Predicted binding of a nanobody to an actinomycete methyltransferase, mutation by mutation

The target is a class I SAM-dependent methyltransferase from Actinomycetes, and the sequence shown may be only one domain of it.

Target, numbered sequentially from its first residue: MIVDTCDHSRRFLDLGCGNGSVAKRVLEAWPQAQVLATDSDADAVVSARATLADFGDRAEVTWDDAGAQLEPGFDVIALNPPFHEGTSVDATLVQHLLDGAARLLADGGELFVVHNSHLRYRDEVQQRFARVEEVARNKRYSVLKARG

Starting nanobody, numbered the same way: QVQLQESGGGLVQAGGSLRLSCAASGRSISSYSMGWFRQAPGKEREFVATISWSGKRTYYTDSVKGRFTISRDNAKNTVYLQMNSLKPDDTAVYYCAARRRWARLSTRPEEYGYWGQGTQVTVSS

Computed backbone of the complex, before any changes:
């Protein structure tokens, strides 16, 4: 879904990138894409750097707190909130990442929130973005698209 | 990684104009926030102007607002400083600088990792 809607010339942010798998899929699908992947977890950053090693200048990985050191202006942001053991993702962390996404997204940009299908983030995303729609779902994952 | 080379400096009478260019090589600057700094003899290097990698945000030091314009042309891998209504106090070596990729704008020279060699601007009265 995210890959199918991506403009080839656009600047991509993988916010809370984990092992970098979303960033990798974008880079593979769009040969001209430039992707920044960022995470606050040092182990995730190490893993993402390994995942993205072969993409050269098209990939960058940073260790950062919800992109705090980044300049706004990303045309597309993918956000995949971490899943912790038990039943939930830390609600404070999700709010923090959404605040980062709202700051970093360019005017007219699109946010994609990828989350486990049993979790419900629509209300939290709607607190920050005027237009929210579910654009994909399977047994494991749901994707929300947000604008405005 | 990115290498910067300034050009366009010279001698100009007060009230005149110059356009400085900063040609980048080694890597595309499309993901770099860029800045111009200047240093007069006996003074510390001071911030002049900065532009975001998207091109949508700019900042200027107060003494140049309305007279100087920073711009970028990513296709030519070049950043410009258009300097109008020049004053003798603008006399300095002008440096182009870049922050690490994707970084926020900054007015502080210690936050810039890549620097050009500088170009002399001299404004006579």
């Amino acid at each position: 879904m995210i890959v199918d809607t991506c403009d080839h010339s656009r600047r991509f942010l993988d916010l809370g990138c984990g092992n970098g798998s979303v960033a990798k899929r974008v880079l593979e699908a769009w040969p001209q894409a430039q992707v920044l992947a960022t995470d606050s977890d040092a182990d995730a950053v190490v893993s993402a750097r390994a995942t993205l090693a072969d993409f050269g200048d098209r990939a960058e990985v940073t260790w950062d707190d919800a992109g705090a050191q980044l300049e706004p202006g990303f045309d597309v942001i993918a956000l995949n909130p971490p899943f912790h053991e038990g039943t939930s993702v830390d609600a404070t962390l999700v709010q923090h990442l959404l605040d980062g996404a709202a700051r970093l997204l360019a005017d007219g940009g699109e946010l994609f929130v990828v989350h486990n299908s049993h979790l419900r983030y629509r209300d939290e995303v709607q607190q920050r973005f005027a237009r929210v729609e579910e654009v994909a779902r399977n047994k494991r994952y749901s994707v929300l698209k947000a604008r405005g | 990684q990115v290498q910067l080379q300034e050009s366009g400096g010279g001698l100009v009478q007060a009230g005149g104009s110059l356009r400085l260019s900063c040609a980048a090589s080694g890597r595309s600057i499309s993901s770099y926030s860029m800045g111009w700094f200047r240093q007069a003899p006996g003074k510390e290097r001071e911030f002049v102007a900065t532009i975001s990698w998207s091109g949508k945000r700019t900042y200027y030091t107060d003494s140049v607002k309305g007279r100087f314009t920073i711009s970028r042309d990513n296709a030519k891998n070049t950043v410009y400083l258009q300097m109008n209504s020049l004053k003798p106090d603008d006399t300095a070596v002008y440096y182009c600088a870049a922050r690490r990729r994707w970084a926020r704008l900054s007015t502080r020279p210690e936050e810039y990792g890549y620097w050009g060699q500088g170009t002399q601007v001299t404004v006579s009265s």

Everything below, structures and outcomes alike, is computed; no binding has been measured in an assay.

The first design carries arginine 104 to asparagine, in CDR3 of the nanobody. In the starting model, Arg104 pairs backbone to backbone with the target's Gln69 and lies against Gln69 and Leu70. Benchmarked against the baseline, which is the starting nanobody, the Asn104 variant is predicted to rank far lower for binding. The model no longer settles on a single way of docking, so no new contacts can be read. Asparagine is shorter and uncharged, and probably cannot cover the same surface.

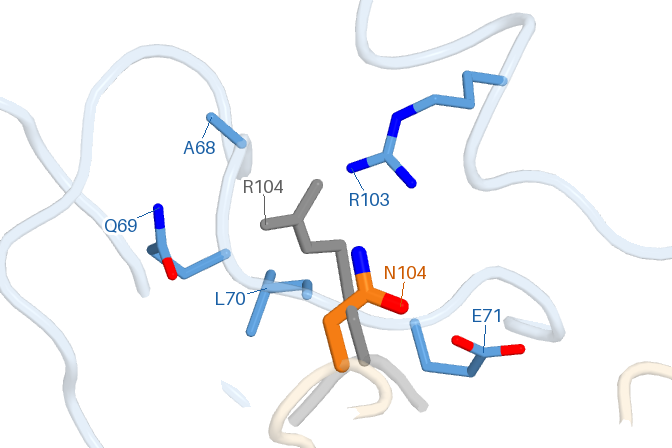
Arginine 104 to asparagine, with the old side chain in gray, the new one in orange and target residues Ala68, Gln69, Leu70, Glu71 and Arg103 in blue. Only one of the repeated predictions is pictured each time, with dashes for its possible hydrogen bonds; the text counts only contacts that most of the models share.

Next, still on the starting nanobody, comes arginine 108 to proline, further along CDR3. Arg108 has no steady contact with the target. After this mutation, the binder likely binds much more loosely. The predicted placement of the complex becomes uncertain, and lost contacts cannot explain that, because there were none to lose. Proline restricts the backbone, so the harm may come through the shape of the loop.

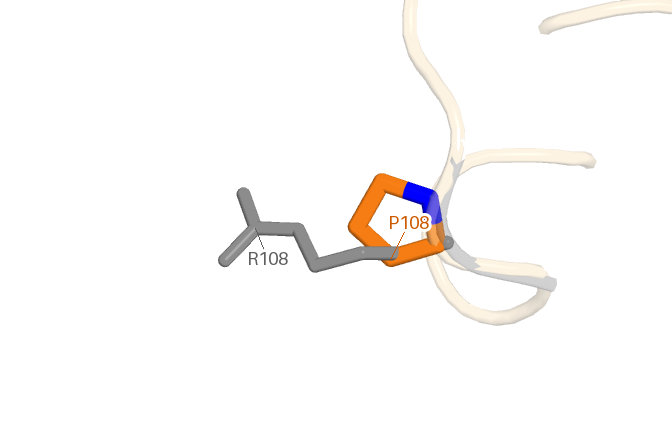
Arginine 108 to proline, with the variant laid onto the earlier design's pose and no target residue close enough to be drawn.

The following design has serine 31 to leucine, in CDR1. Ser31 only grazes the target's Gln34. It is the Leu31 variant whose binding is assessed here, and that binding is predicted to be stronger than the baseline's. Leu31 now rests against Arg11 and Gln34 of the target. Elsewhere, the binder's Trp53 gains a side-chain hydrogen bond to the backbone of Pro72, and its Trp102 reaches Val35. A larger, greasier side chain probably buries more surface here. Leu31 is carried forward in the new baseline.

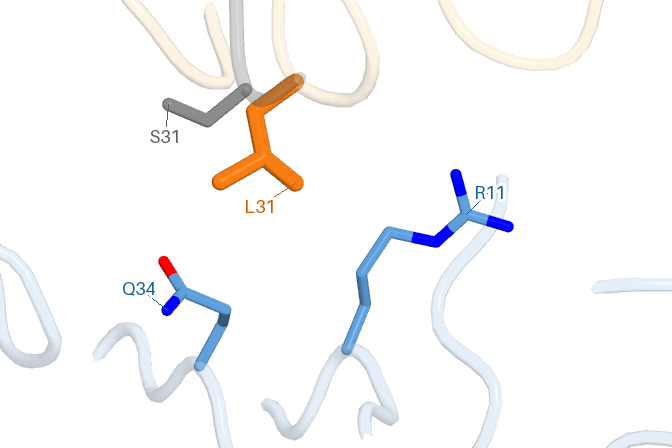
Serine 31 to leucine, with target residues Arg11 and Gln34.

Serine 52 to phenylalanine, in CDR2, is made on the Leu31 baseline. Ser52 sits against the target's Glu71. Under this mutation, binding to the target is predicted to be much worse. The complex loses its well-defined docking, so Phe52 cannot be assigned any contacts. A bulky, nonpolar ring is probably a poor replacement for a small polar side chain beside an acid.

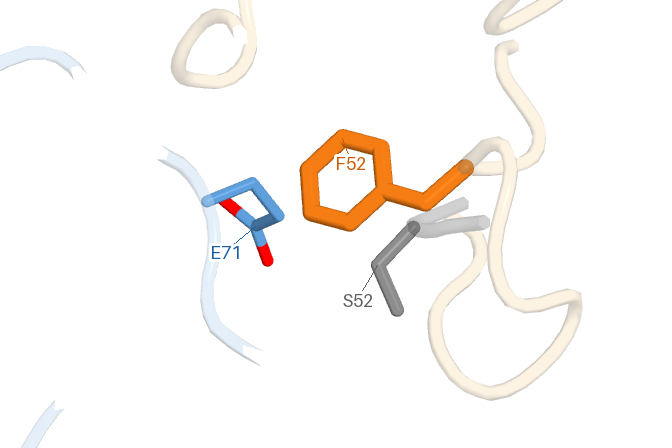
Serine 52 to phenylalanine, with target residue Glu71.

The baseline keeps Ser52, and the next design changes arginine 27 to tyrosine, in CDR1. Arg27 forms a salt bridge with the target's Asp57. My guess, going by the prediction, is that this mutation weakens binding severely. No dependable arrangement of the two proteins comes out of the model. Tyrosine is neutral at ordinary pH and cannot replace the salt bridge, which is the likeliest reason for the drop.

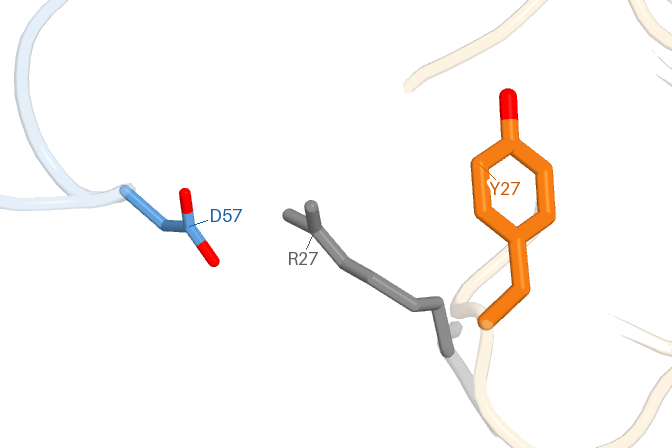
Arginine 27 to tyrosine, with the variant laid onto the earlier design's pose and target residue Asp57.

Position 52 comes up again, on the same baseline, this time as serine 52 to glycine. The residue being replaced is the one that sits against Glu71. As a result of the mutation, predicted affinity decreases sharply. Again the docking is too uncertain to interpret. Glycine has no side chain to offer Glu71 and makes the backbone more flexible, and either could contribute. Together with phenylalanine, it suggests that neither adding bulk nor removing the side chain is tolerated here.

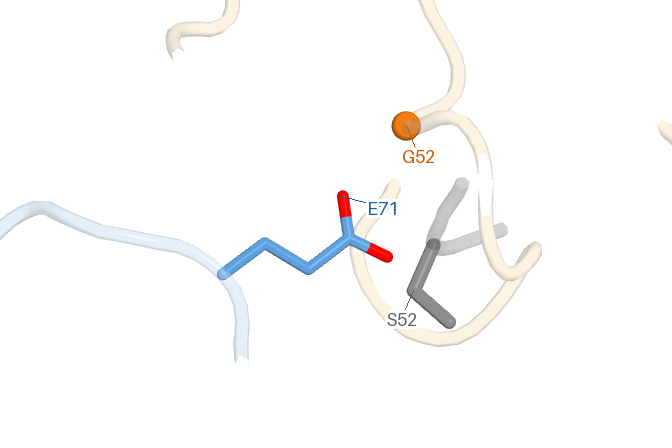
Serine 52 to glycine, with target residue Glu71.

Arginine 57 to serine, also in CDR2, is the next mutation on the Leu31 baseline. Arg57 makes a salt bridge with Glu71 of the target. Benchmarked against the baseline, the Ser57 variant is predicted to rank far lower for binding. The modelled interface loses its definition, leaving no contacts to report for Ser57. Serine is short and carries no charge, so it probably leaves Glu71 without its ionic partner.

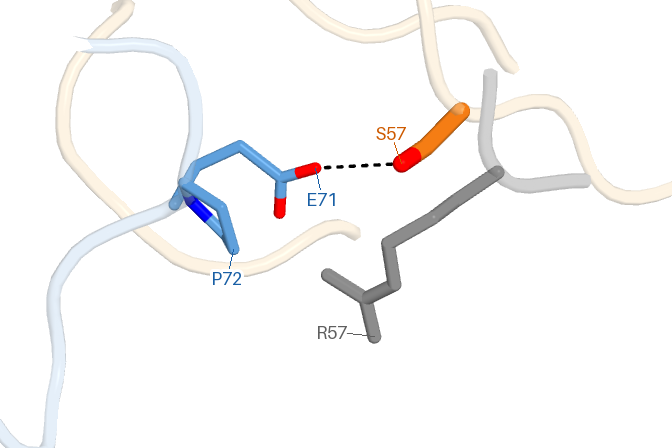
Arginine 57 to serine, with target residues Glu71 and Pro72.

Next is tryptophan 102 to isoleucine, in CDR3. Trp102 lies against Gln34, Val35, Leu36 and Phe74 of the target, hydrogen-bonds to Glu60 through its side chain, and pairs backbone to backbone with Glu71. After this mutation, the binder likely binds far more loosely. The model cannot place the partners with any certainty. Isoleucine is greasy but smaller, with no aromatic ring and no side-chain hydrogen bond to give, so it probably cannot do both of tryptophan's jobs.

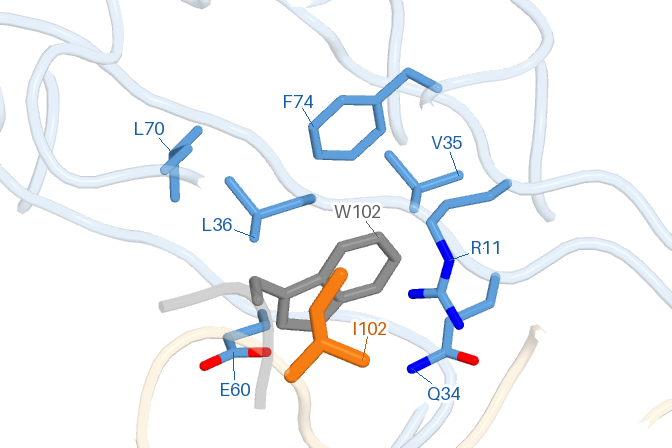
Tryptophan 102 to isoleucine, with target residues Arg11, Gln34, Val35, Leu36, Glu60, Leu70 and Phe74.

Leucine 105 to lysine, near the middle of CDR3, follows on the unchanged baseline. Leu105 packs against the target's Glu71 and hydrogen-bonds to it through its own backbone. It is the Lys105 variant whose binding is assessed here, and that binding is predicted to be much weaker than the baseline's. The docking dissolves into uncertainty. Opposite charges might have suggested a good match with Glu71, and the contacts do not explain why it fails; the loss of a nonpolar side chain may matter more.

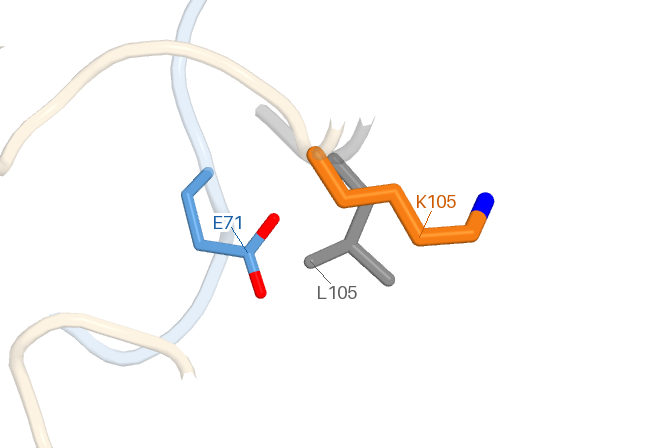
Leucine 105 to lysine, with target residue Glu71.

Alanine 103 to valine, also in CDR3, is tried next. Ala103 makes only slight contact with Gln69 and Glu71 of the target. Under this mutation, binding is predicted to be worse, a plain drop rather than a drastic one. Val103 still makes only slight contact, now with Leu70 as well. Arg57 packs more closely on Glu71, but Leu31 loses its packing on Arg11 and Gln34, and Trp53 loses Pro72. The added bulk brings little locally and may disturb the fit elsewhere.

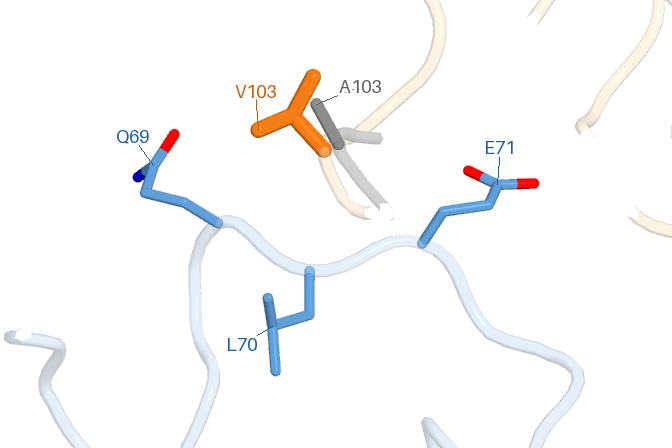
Alanine 103 to valine, with target residues Gln69, Leu70 and Glu71.

Ala103 stays in the baseline, and the next design returns to the large CDR3 aromatic with tryptophan 102 to valine. Trp102 still has its contacts with Gln34, Val35, Leu36 and Phe74, its bond to Glu60 and its backbone pairing with Glu71. My guess, based on the computed result, is that this mutation weakens binding severely. As with isoleucine, no reliable docking emerges. Valine is smaller still and equally unable to hydrogen-bond through its side chain, so the same explanation fits.

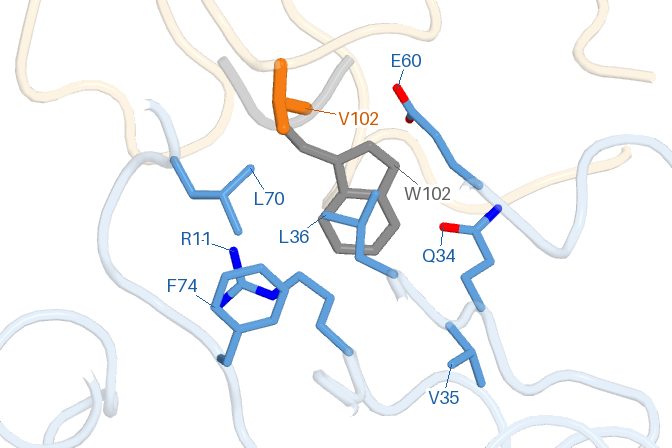
Tryptophan 102 to valine, with target residues Arg11, Gln34, Val35, Leu36, Glu60, Leu70 and Phe74.

Serine 30 to tyrosine, in CDR1, is made on the Leu31 baseline. Ser30 only brushes the target's Arg11. As a result of the mutation, predicted affinity increases sharply. Tyr30 packs on Arg10 and Arg11, and its backbone hydrogen-bonds to Arg11; Arg57 also packs more closely on Glu71. An aromatic ring can lie favorably against arginine side chains, which probably accounts for much of the gain. The baseline now carries Tyr30 and Leu31.

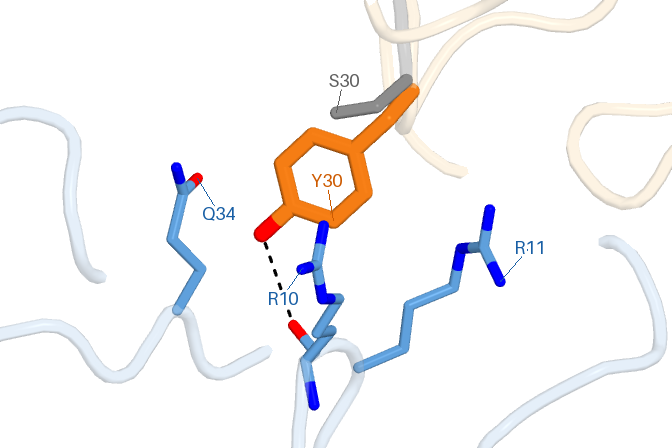
Serine 30 to tyrosine, with target residues Arg10, Arg11 and Gln34.

That new residue is itself replaced in the next design, tyrosine 30 to methionine. Tyr30 covers Arg10 and Arg11 and holds Arg11 with a backbone hydrogen bond. Benchmarked against the baseline, the Met30 variant is predicted to rank far lower for binding. Met30 keeps its packing on Arg10 but loses both interactions with Arg11. Methionine is nonpolar and flexible but not aromatic, so it is probably a weaker partner for the paired arginines.

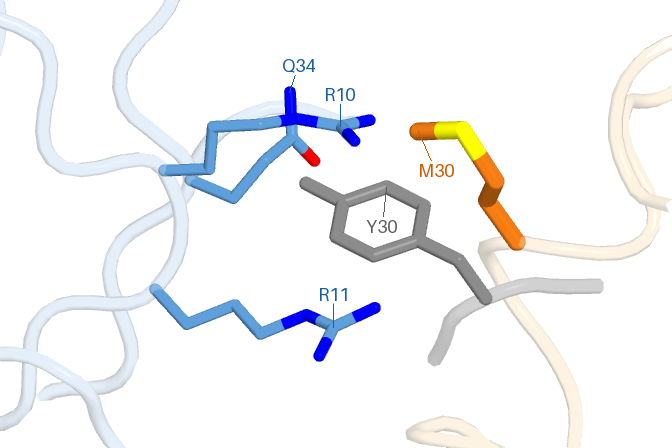
Tyrosine 30 to methionine, with target residues Arg10, Arg11 and Gln34.

The same position then takes an acid, tyrosine 30 to aspartate, again replacing the side chain that packs on Arg10 and Arg11. After this mutation, the binder likely binds much more loosely. The modelled complex has no trustworthy geometry. A negative charge beside two arginines looks attractive on paper, but aspartate is small and has no ring, and charge alone apparently does not compensate.

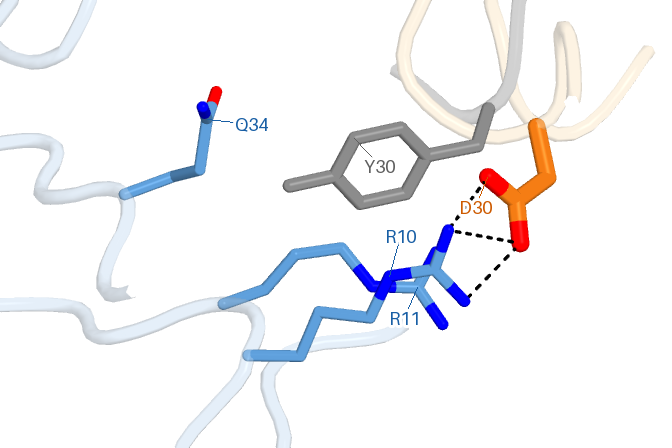
Tyrosine 30 to aspartate, with target residues Arg10, Arg11 and Gln34.

Back in CDR3, the next mutation is arginine 104 to serine. In the current baseline, the Arg104 side chain hydrogen-bonds to the backbone of Ala68, and the residue pairs with Gln69 through its backbone and packs on Gln69 and Glu71. It also sits near Arg103 of the target, a like charge. It is the Ser104 variant whose binding is assessed here, and that binding is predicted to be much weaker than the baseline's. Only a faint contact with Gln69 survives. Removing the charge near Arg103 does not rescue the design; arginine's reach probably matters more.

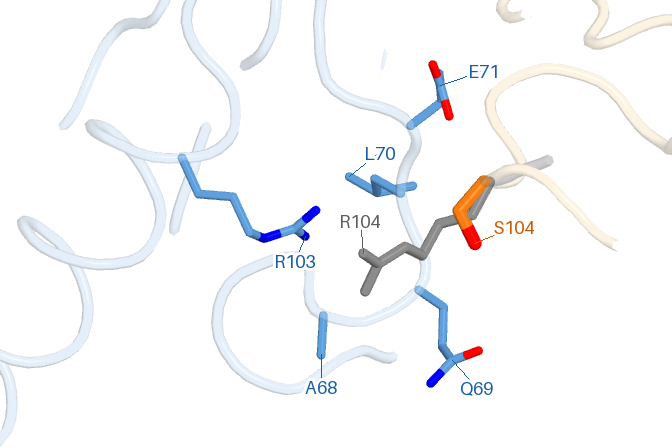
Arginine 104 to serine, with target residues Ala68, Gln69, Leu70, Glu71 and Arg103.

Alanine 103 to lysine is made on the Tyr30 and Leu31 baseline. Ala103 still touches Gln69 and Glu71 only lightly. Under this mutation, binding is predicted to be much worse. The docking cannot be pinned down, so whether Lys103 ever meets Glu71 is unknown. A long, charged side chain is probably too large for this spot.

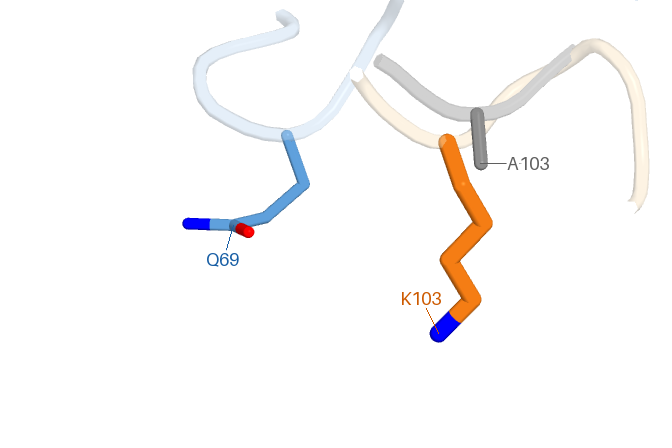
Alanine 103 to lysine, with target residue Gln69.

The opposite change in size, alanine 103 to glycine, replaces the same lightly touching residue. My guess, following the prediction, is that it weakens binding severely. Here too the model fails to commit to an interface. So little contact is at stake that its loss hardly explains the result; glycine's extra backbone flexibility may loosen the loop.

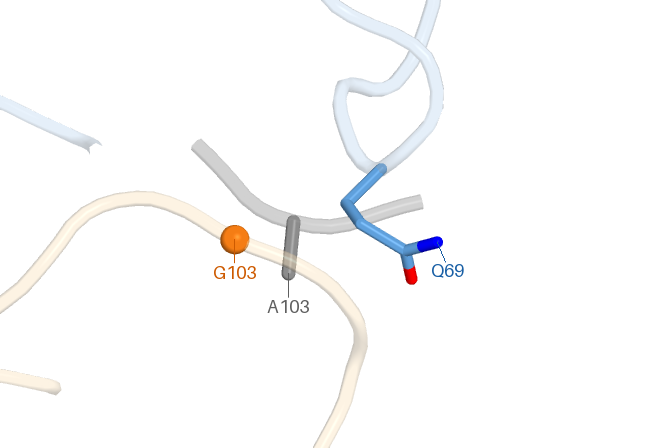
Alanine 103 to glycine, with target residue Gln69.

Serine 54 to threonine, in CDR2, is also made on the Tyr30 and Leu31 baseline. Ser54 lightly touches the target's Arg11. As a result of the mutation, predicted affinity increases, by a plain margin. Thr54 keeps that light touch and adds equally light ones to Pro72 and Gly73. The extra methyl group may fill a little space, though such modest contacts do not fully explain the gain. Thr54 joins the baseline.

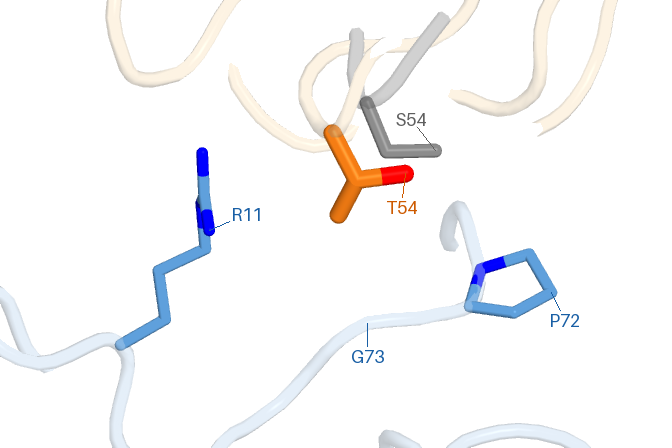
Serine 54 to threonine, with target residues Arg11, Pro72 and Gly73.

The best design overall therefore combines Tyr30, Leu31 and Thr54, and is predicted to bind far better than the starting nanobody: QVQLQESGGGLVQAGGSLRLSCAASGRSIYLYSMGWFRQAPGKEREFVATISWTGKRTYYTDSVKGRFTISRDNAKNTVYLQMNSLKPDDTAVYYCAARRRWARLSTRPEEYGYWGQGTQVTVSS

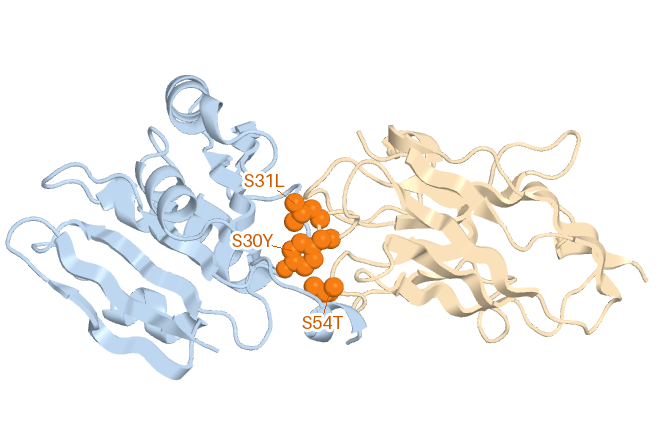
The whole final complex, with the target in pale blue, the binder in pale orange and the side chains that differ from the start as orange spheres.

What the predictions favor on this target is a binder that matches its charges and fills its nonpolar surface. Two acids want arginines: Arg27 for Asp57 and Arg57 for Glu71, and the one neutral replacement tried at each is heavily penalized. Trp102 looks like the central anchor, spanning Gln34 to Leu36, Glu60 and Phe74; the aliphatic side chains tried there fall far short. Trp53, packed over Arg11 and the stretch from Glu71 to Phe74, looks similarly important, but it was never varied.

In CDR1, position 30 favors an aromatic side chain against the target's arginines, with tyrosine predicted to be far better than serine, methionine or aspartate. Position 31 favors leucine over serine. At 104, a long arginine is preferred to asparagine or serine, despite the nearby Arg103.

Other positions call for restraint. Position 52 favors serine over both phenylalanine and glycine, and position 103 favors alanine over valine, lysine and glycine. Threonine helps at 54, for reasons only partly visible. Leucine is preferred to lysine at 105, and proline is best avoided at 108, even though that residue does not steadily touch the target.